# Nanobody design against a Leptospira ABM domain-containing protein

Target, the ABM domain-containing protein from Leptospira: MKQVGFFLPNDSIFKNSVPMIVVVSSYKVLEEKIEEFKKASQEMAKESTESEEGVLRLDVLQGDGDPGRFLFMEIYKNETARKQHLESPQFISWRRAVPEWFSQGSTSIQYIPVHIDFK

Starting nanobody (VHH), numbered sequentially along the chain: QVQLVESGGGLVQAGGSLRLSCAASGFTGSINEVHWYRQAPGKEREWVAAIILSSGITHYADSVKGRFTISRDNAKNTVYLQMNSLKPEDTAVYYCNVLGEVSPYRDEDYWGQGTQVTVSS

The two are predicted to dock like this:
């Protein structure tokens, strides 16, 4: 095995690693809209992971004792993939419907992963 | 603090035109999306149109397609809804909803207070 060693101690290797982007989004949904929100979110999540190579994961979680509380765990290949997701037909369809179902404003916070396992 | 102000509503005859504005302030970073909704008396709020600001891609509800055009002015941080060929059925309070960055790596959405559009026969 012969590798031409261009692994420099400078930033060439570490800068060229395009980090995955993790977004944690939180929603509080009106009680009478919980079932609609679940269905719309499941459809959007399924379509996104099936049709967008850059959407590595999109988990929809519901509070176990707070059924109107939802948390999305979103993992994108990179920033470009996240921007493409935000422009996708299924995300736009979801985004047009859900703001009227929120009882509070939504929040999305971006993270850089320290460790992620895909099983 | 984030503020959204809709303006440009008013009373107009059927077949007329109005241009609504959604002016946003207080976002510290990029605005991602602007959506227009409307609510007629006694009815649920319905979606009208959207613009994705990174790409300029626009979407419209079937009931307004071909009559309404959404556009933006990046210099003024303002999104417009040009409404042509107005019908009495377009009578409603029009709201904008803006999704954008409010602090580093944090996005939130906000609603404006609305502007009244009344279309008379």
């Amino acid at each position: 095995m012969k590798q031409v060693g261009f692994f420099l101690p400078n930033d060439s290797i570490f800068k060229n690693s395009v980090p995955m982007i993790v977004v944690v989004s939180s929603y509080k949904v009106l009680e009478e809209k919980i079932e609609e929100f679940k269905k719309a979110s499941q459809e959007m999540a399924k379509e996104s992971t099936e049709s967008e190579e850059g959407v590595l994961r999109l988990d929809v979680l519901q509070g176990d004792g707070d059924p109107g509380r939802f948390l999305f765990m979103e993992i994108y290949k990179n920033e470009t993939a996240r921007k493409q997701h935000l422009e996708s037909p299924q995300f736009i369809s979801w985004r047009r419907a859900v703001p009227e179902w929120f009882s509070q404003g939504s929040t999305s916070i971006q993270y850089i992963p320290v460790h992620i396992d895909f099983k | 603090q984030v503020q959204l102000v809709e303006s440009g509503g008013g009373l107009v005859q059927a077949g007329g035109s109005l241009r609504l504005s959604c002016a946003a302030s207080g976002f510290t970073g990029s605005i991602n999306e602007v959506h227009w909704y409307r609510q007629a008396p006694g009815k649920e709020r319905e979606w009208v149109a959207a613009i994705i600001l990174s790409s300029g891609i626009t979407h419209y509800a079937d009931s307004v397609k071909g009559r309404f055009t959404i556009s933006r002015d990046n210099a003024k941080n303002t999104v417009y809804l040009q409404m042509n060929s107005l019908k009495p059925e377009d009578t409603a309070v029009y709201y904008c909803n803006v999704l954008g960055e409010v602090s580093p790596y944090r996005d939130e959405d906000y609603w404006g207070q609305g502007t009244q559009v009344t279309v008379s026969s």

All structures and binding effects described here were computed, and none was measured.

## Round 1: R106E

The edit R106E, in the binder's CDR3, was expected to reduce affinity relative to the starting design, which served as the first parent. The arginine had rested against T107 and I109 on a strand of the target. With glutamate in its place, the complex could not be modelled with confidence, so no new contacts could be read. Glutamate is shorter and reverses the charge, and either difference could have mattered, although the arginine had shown no salt bridge to the target.

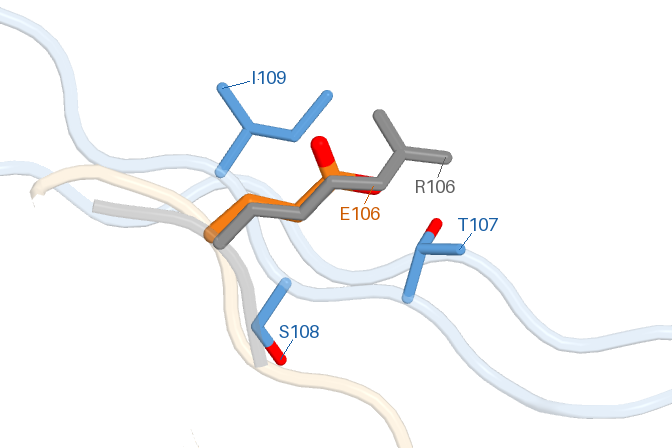
R106E near target T107, S108 and I109, with the old side chain in gray, the new one in orange and target residues in blue. Each close-up shows one of several predicted models, with close polar atoms joined by dashes; the description keeps to bonds found in a majority of the models.

## Round 2: N97A

With N97A in CDR3, the nanobody was predicted to bind far more weakly than the parent. The asparagine had formed a hydrogen bond with R95 on a target helix, and the alanine variant had no reliable binding orientation. Alanine offers no polar side-chain group and fills less space, so the loss of that bond, perhaps together with a gap left beside the helix, was a plausible cause.

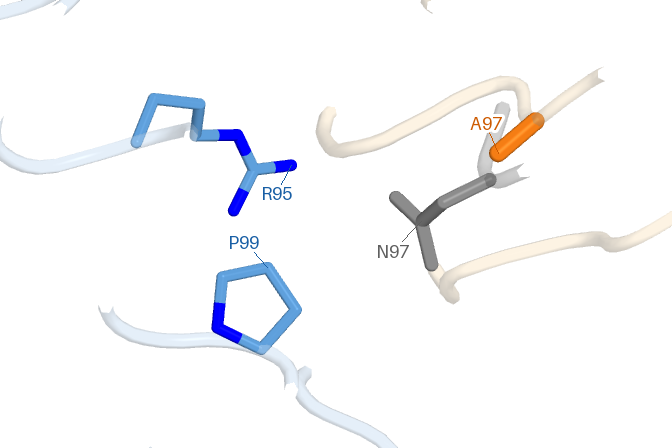
Close-up of N97A with target R95 and P99.

## Round 3: R106K

R106K was expected to leave affinity about the same, and the parent was retained. Lysine lay against target T107 and I109 just as arginine had. Both residues have a long aliphatic stem ending in a positive charge. Taken with the glutamate result, this suggested that the CDR3 position needed length, positive charge or both, with no special requirement for arginine's guanidinium group.

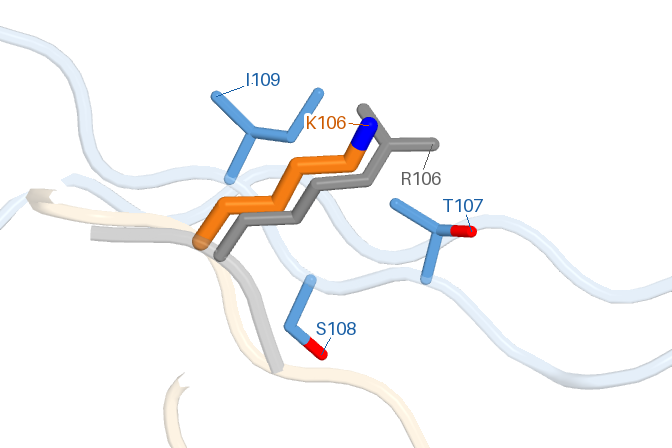
Close-up of R106K with target T107, S108 and I109.

## Round 4: H35E

The CDR1 variant H35E was expected to be a much weaker binder and was dropped. Histidine had sat against target R95 and R96, whereas the model could not place the glutamate variant reliably on the target. An acid beside these arginines might seem complementary, but a salt bridge requires suitable geometry. The flat histidine ring probably provided a surface for their side chains that a flexible carboxylate could not replace. Glutamate also added negative charge close to the binder's own E33.

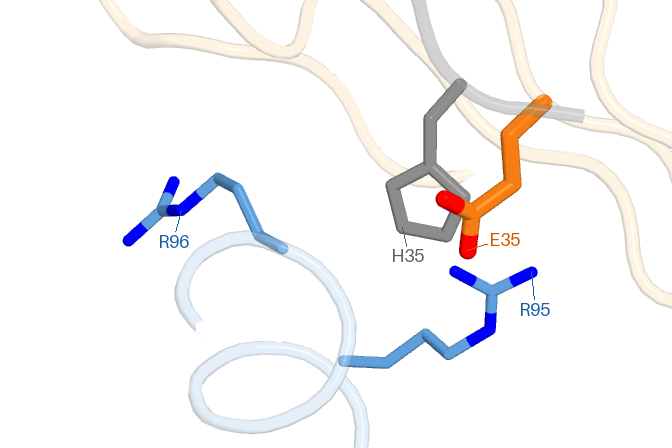
Close-up of H35E with target R95 and R96.

## Round 5: V98N

V98N, in CDR3, was predicted to reduce affinity sharply and was not kept. The binder's valine had only grazed target R95, yet replacing it left the complex without a trustworthy model. Such a marginal contact did not explain so large an effect. One possibility was that the hydrophobic, beta-branched valine supported the base of CDR3 and positioned its neighbors N97 and L99, a job less suited to polar asparagine.

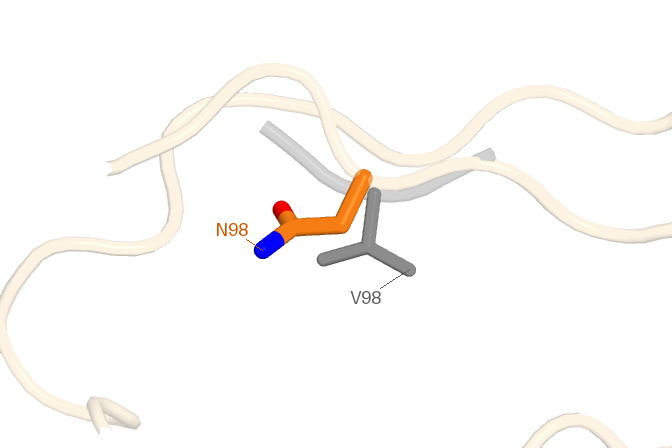
Close-up of V98N, with the variant laid onto the earlier design's pose and no target residue close enough to be drawn.

## Round 6: I52S

The nanobody carrying I52S in CDR2 was predicted to bind more weakly, so the parent stayed. Isoleucine had nestled against target E87 and I92, while the placement of the serine variant was too uncertain to interpret. Serine is small and polar, and it probably could not supply the hydrophobic surface that had covered target I92 and the stem of E87.

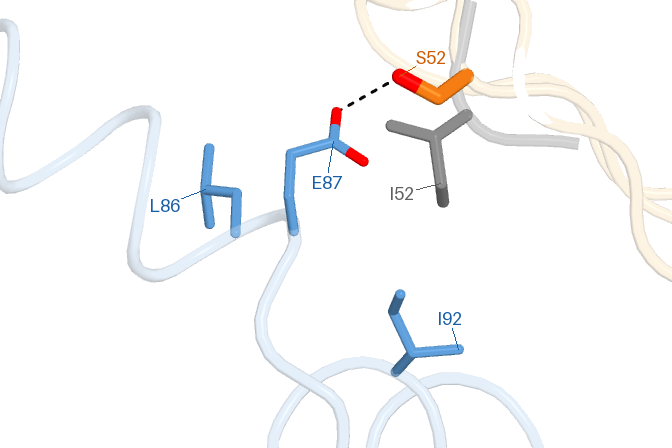
Close-up of I52S with target L86, E87 and I92.

## Round 7: D107S

D107S, in CDR3, was expected to enhance affinity, and this variant became the new parent. Aspartate had made a salt bridge with target R82 and a backbone-to-backbone hydrogen bond with target S108. Serine kept the backbone bond and gave up the salt bridge. Nearby, binder Y105 also stopped leaning against target Q110.

These lost contacts did not account for the gain. Serine may have suited pairing with the target strand better, or it may have eased repulsion within the binder's acidic run of D107, E108 and D109. A modelled salt bridge was evidently no guarantee that a residue was the best choice for its position.

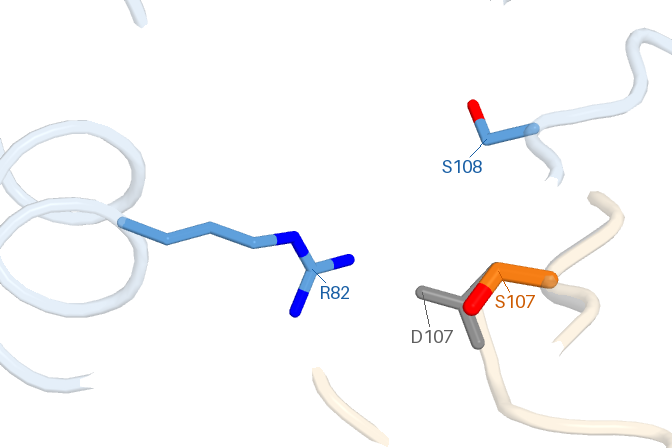
Close-up of D107S with target R82 and S108.

## Round 8: D109M

Added to the new parent, D109M was predicted to make binding much tighter, and it was carried forward. This CDR3 aspartate had been hydrogen-bonded to target S106, including its backbone. Methionine traded those bonds for close contact with target R95, P99 and F102. The proline, the phenylalanine ring and the aliphatic part of the arginine offer a largely nonpolar surface. A flexible hydrophobic side chain could likely cover it without the cost of stripping water from a carboxylate.

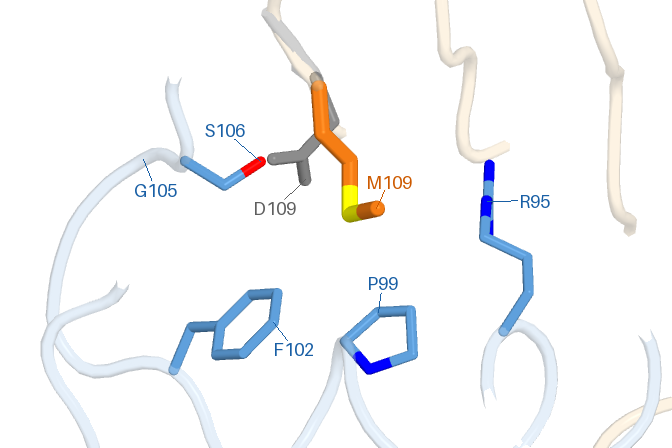
Close-up of D109M with target R95, P99, F102, G105 and S106.

## Round 9: I52F

I52F was expected to give a weaker binder than the parent, which now held S107 and M109, and it was set aside. Phenylalanine touched the same target residues as isoleucine, E87 and I92, but the surroundings shifted. The hydrogen bond to target E87 passed from binder S54 to S55. Binder H35 lost contact with target R96 and binder N97 with target P99, while binder R106 gained contact with target I109.

The larger ring may have nudged the nanobody away from its fit along the helix. Since serine had also fared poorly, this CDR2 site appeared to prefer a medium-sized hydrophobic residue.

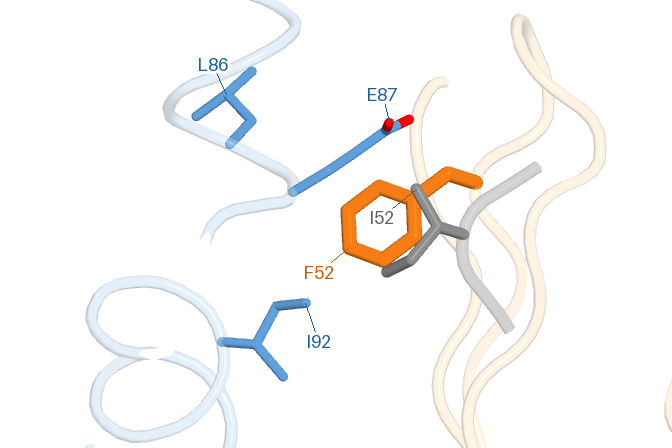
Close-up of I52F with target L86, E87 and I92.

## Round 10: E33D

The CDR1 edit E33D was expected to enhance affinity greatly, and it joined D107S and D109M in the parent. Glutamate and aspartate each formed a salt bridge with target R95, so the differences lay around them. Binder N97 gained a backbone hydrogen bond to that arginine, and binder L99 settled against target F91 and R95. In exchange, binder Y37 lost a hydrogen bond to the backbone of target R95, binder I52 lost contact with target E87, and binder M109 moved off target P99.

Aspartate is one methylene shorter and less flexible. It may have held the arginine in a position that let the base of CDR3 fit more closely, which would explain a large effect from a conservative edit.

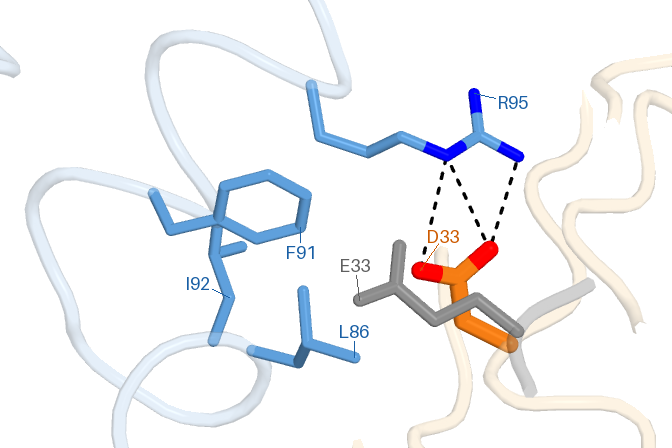
Close-up of E33D with target L86, F91, I92 and R95.

## Round 11: N97I

With N97I, the design was predicted to bind more weakly, and asparagine was retained. Isoleucine preserved the backbone hydrogen bond to target R95 and the contact with target P99, but it could not make asparagine's side-chain bond to the arginine. Binder Y37 regained its bond to the backbone of target R95. Binder M109 shifted from target W94 toward P99 and lost a backbone bond to target S106, while framework W111 moved from target E100 to F102.

Both alanine and isoleucine lacked the amide, which pointed to its hydrogen bond as the feature that hydrophobic bulk could not replace.

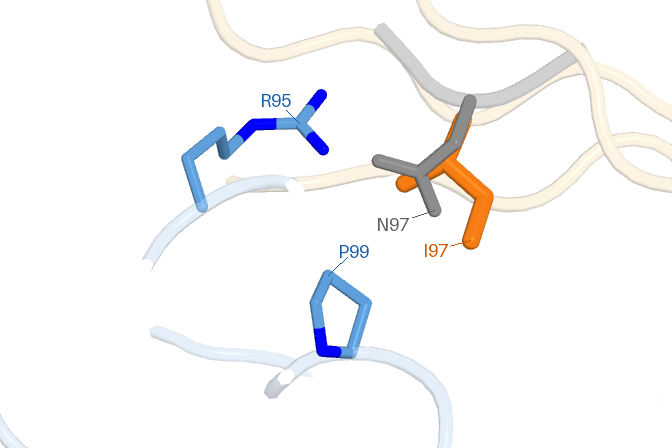
Close-up of N97I with target R95 and P99.

## Round 12: M109D

M109D restored the starting residue in CDR3 and was expected to reduce affinity, so it was not adopted. In the parent, methionine lay against target W94, R95 and F102 and made a backbone hydrogen bond to target S106. Aspartate recovered its original bonds to that serine but left the nonpolar surface, and binder D33 came into closer contact with target R95. The predicted preference for methionine thus held with either acid at binder position 33, supporting the idea that hydrophobic contact was worth more here than the polar bonds.

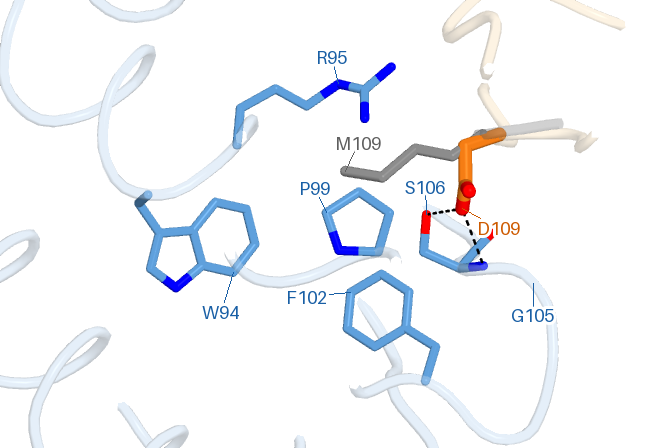
Close-up of M109D with target W94, R95, P99, F102, G105 and S106.

## Round 13: Y105R

The CDR3 variant Y105R was expected to be about as strong a binder as the parent and did not replace it. Tyrosine had engaged target Q110 through a backbone-to-backbone hydrogen bond. Arginine kept that bond, leaned against the glutamine and added a salt bridge with target E79, while binder R106 picked up contact with target I109. The additions brought no clear benefit, perhaps because an exposed ion pair competes with water and restricts a flexible side chain.

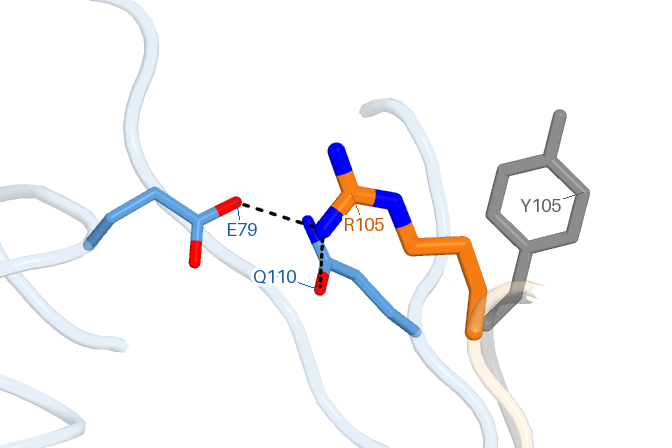
Close-up of Y105R with target E79 and Q110.

## Round 14: E108G

E108G, also in CDR3, was predicted to have little effect on affinity, and the parent stood. Glutamate had only brushed target S106 and T107, and glycine remained at the fringe of the serine. Elsewhere, binder E101 formed a salt bridge with target R82, and binder M109 reached target V98. The glutamate side chain seemed dispensable, although the new contacts could have offset a cost from glycine's greater flexibility.

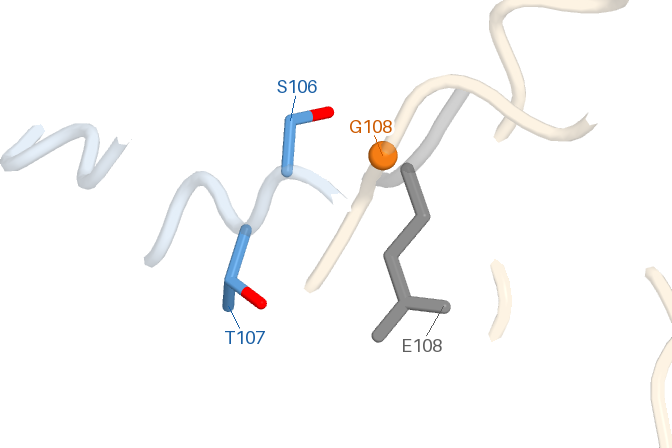
Close-up of E108G with target S106 and T107.

## Round 15: S54V

With S54V in CDR2, the nanobody was predicted to bind about as tightly as before, and the edit was not kept. Serine had donated a hydrogen bond to target E87. Valine, which has no hydroxyl, made only glancing contact with that glutamate, while binder I52 moved back against it. Either the hydrogen bond contributed little or the renewed contact compensated for it.

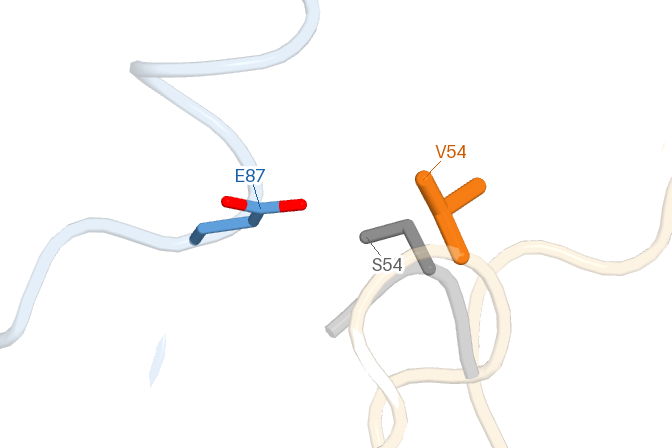
Close-up of S54V with target E87.

## Round 16: M109N

M109N was expected to yield a weaker binder, so methionine stayed. Asparagine made a backbone-to-backbone hydrogen bond with target S106 but lost methionine's contacts with target W94, R95 and F102. Binder L99 also came away from target F91 and R95. New contacts from binder I52, R106 and E108 to target E87, I109 and T107, respectively, did not make up the difference.

Because neutral asparagine fell short as aspartate had, charge alone was unlikely to be the problem. The site appeared to need methionine's reach and nonpolar character.

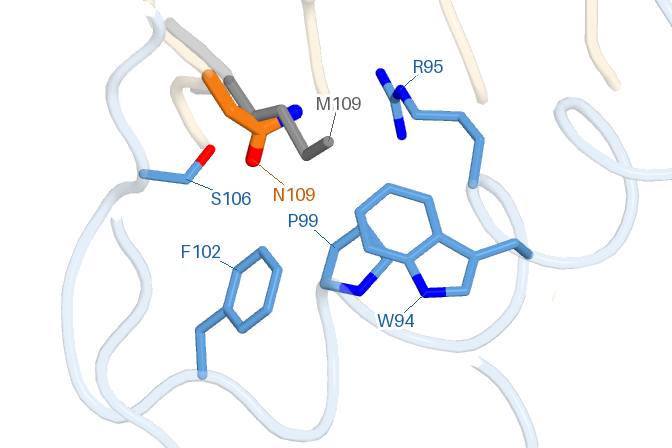
Close-up of M109N with target W94, R95, P99, F102 and S106.

## Round 17: S55A

The CDR2 edit S55A was expected to leave affinity essentially unchanged and was not carried forward. Serine and alanine both sat at the edge of the interface, only just reaching target E87. The hydroxyl had made no steady bond to the target in the parent, so there was probably little to lose by removing it.

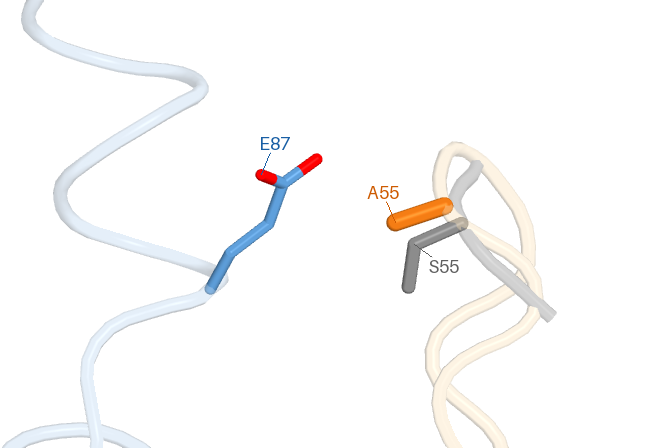
Close-up of S55A with target E87.

## Round 18: I57K

I57K gave a design predicted to bind much like the parent, which was again retained. Neither isoleucine nor lysine at this CDR2 position made lasting contact with the target, though binder I52 regained its contact with target E87. Tolerance of a change from hydrophobic to charged was consistent with a side chain facing solvent.

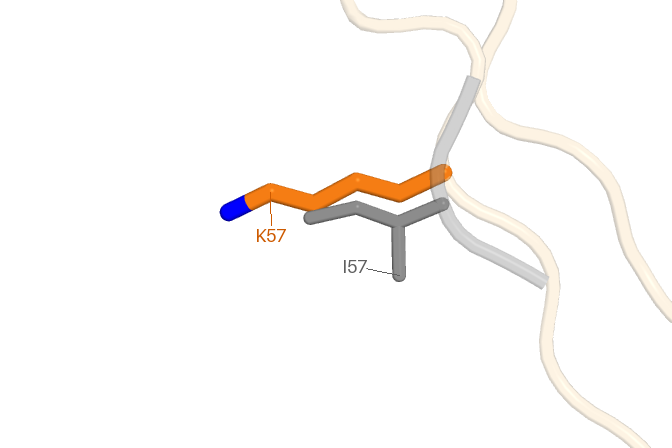
Close-up of I57K, with no target residue close enough to be drawn.

## Round 19: Y105N

Y105N was expected neither to enhance nor to reduce affinity appreciably, and tyrosine remained. Asparagine preserved the backbone-to-backbone hydrogen bond with target Q110 and also rested against that residue. Aromatic, positive and small polar side chains had now performed alike at this CDR3 position, suggesting that its contribution came mainly from the main chain.

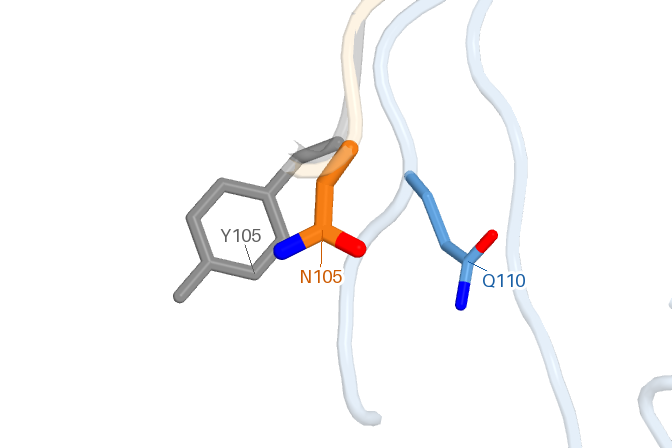
Close-up of Y105N with target Q110.

## The final design

The best design overall was the parent established in round 10: QVQLVESGGGLVQAGGSLRLSCAASGFTGSINDVHWYRQAPGKEREWVAAIILSSGITHYADSVKGRFTISRDNAKNTVYLQMNSLKPEDTAVYYCNVLGEVSPYRSEMYWGQGTQVTVSS

It carried E33D, D107S and D109M and was predicted to bind far more tightly than the starting nanobody, with a confidently modelled interface.

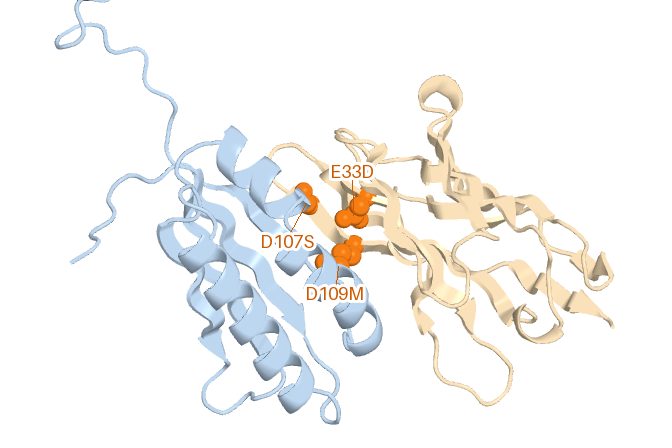
The whole final complex, with the target in pale blue, the binder in pale orange and side chains that differ from the start as orange spheres.

## What this target wants from a binder

The predictions favored a close fit around target R95. On the binder, that meant a short acid at position 33 for the salt bridge, histidine at 35 against target R95 and R96, and asparagine at 97 for hydrogen bonding. Valine at binder position 98 appeared to provide structural support. Binder L99 and framework residues Y37, R45, W47 and W111 also met this helical region, but they were never edited, so their preferences remained untested.

The predictions also favored hydrophobic side chains of suitable size at two binder positions: methionine at 109 against target W94, R95 and F102, and isoleucine at 52 against target I92. Along the target strand, CDR3 paired through its backbone at positions 105 and 107. Serine was preferred to aspartate at binder position 107, and arginine or lysine suited 106. Binder positions 54, 55, 57, 105 and 108 tolerated the replacements tried, with no clear predicted gain.

The choices to avoid on the binder, according to the predictions, were glutamate at 35 or 106, loss of the amide at 97, asparagine at 98, a short polar residue at 109, and either a small polar or a bulky aromatic residue at 52. Extra salt bridges at the edge of the site brought no evident benefit, whereas the largest predicted gains came from covering the nonpolar patch beside target R95 and shortening the acid paired with that arginine.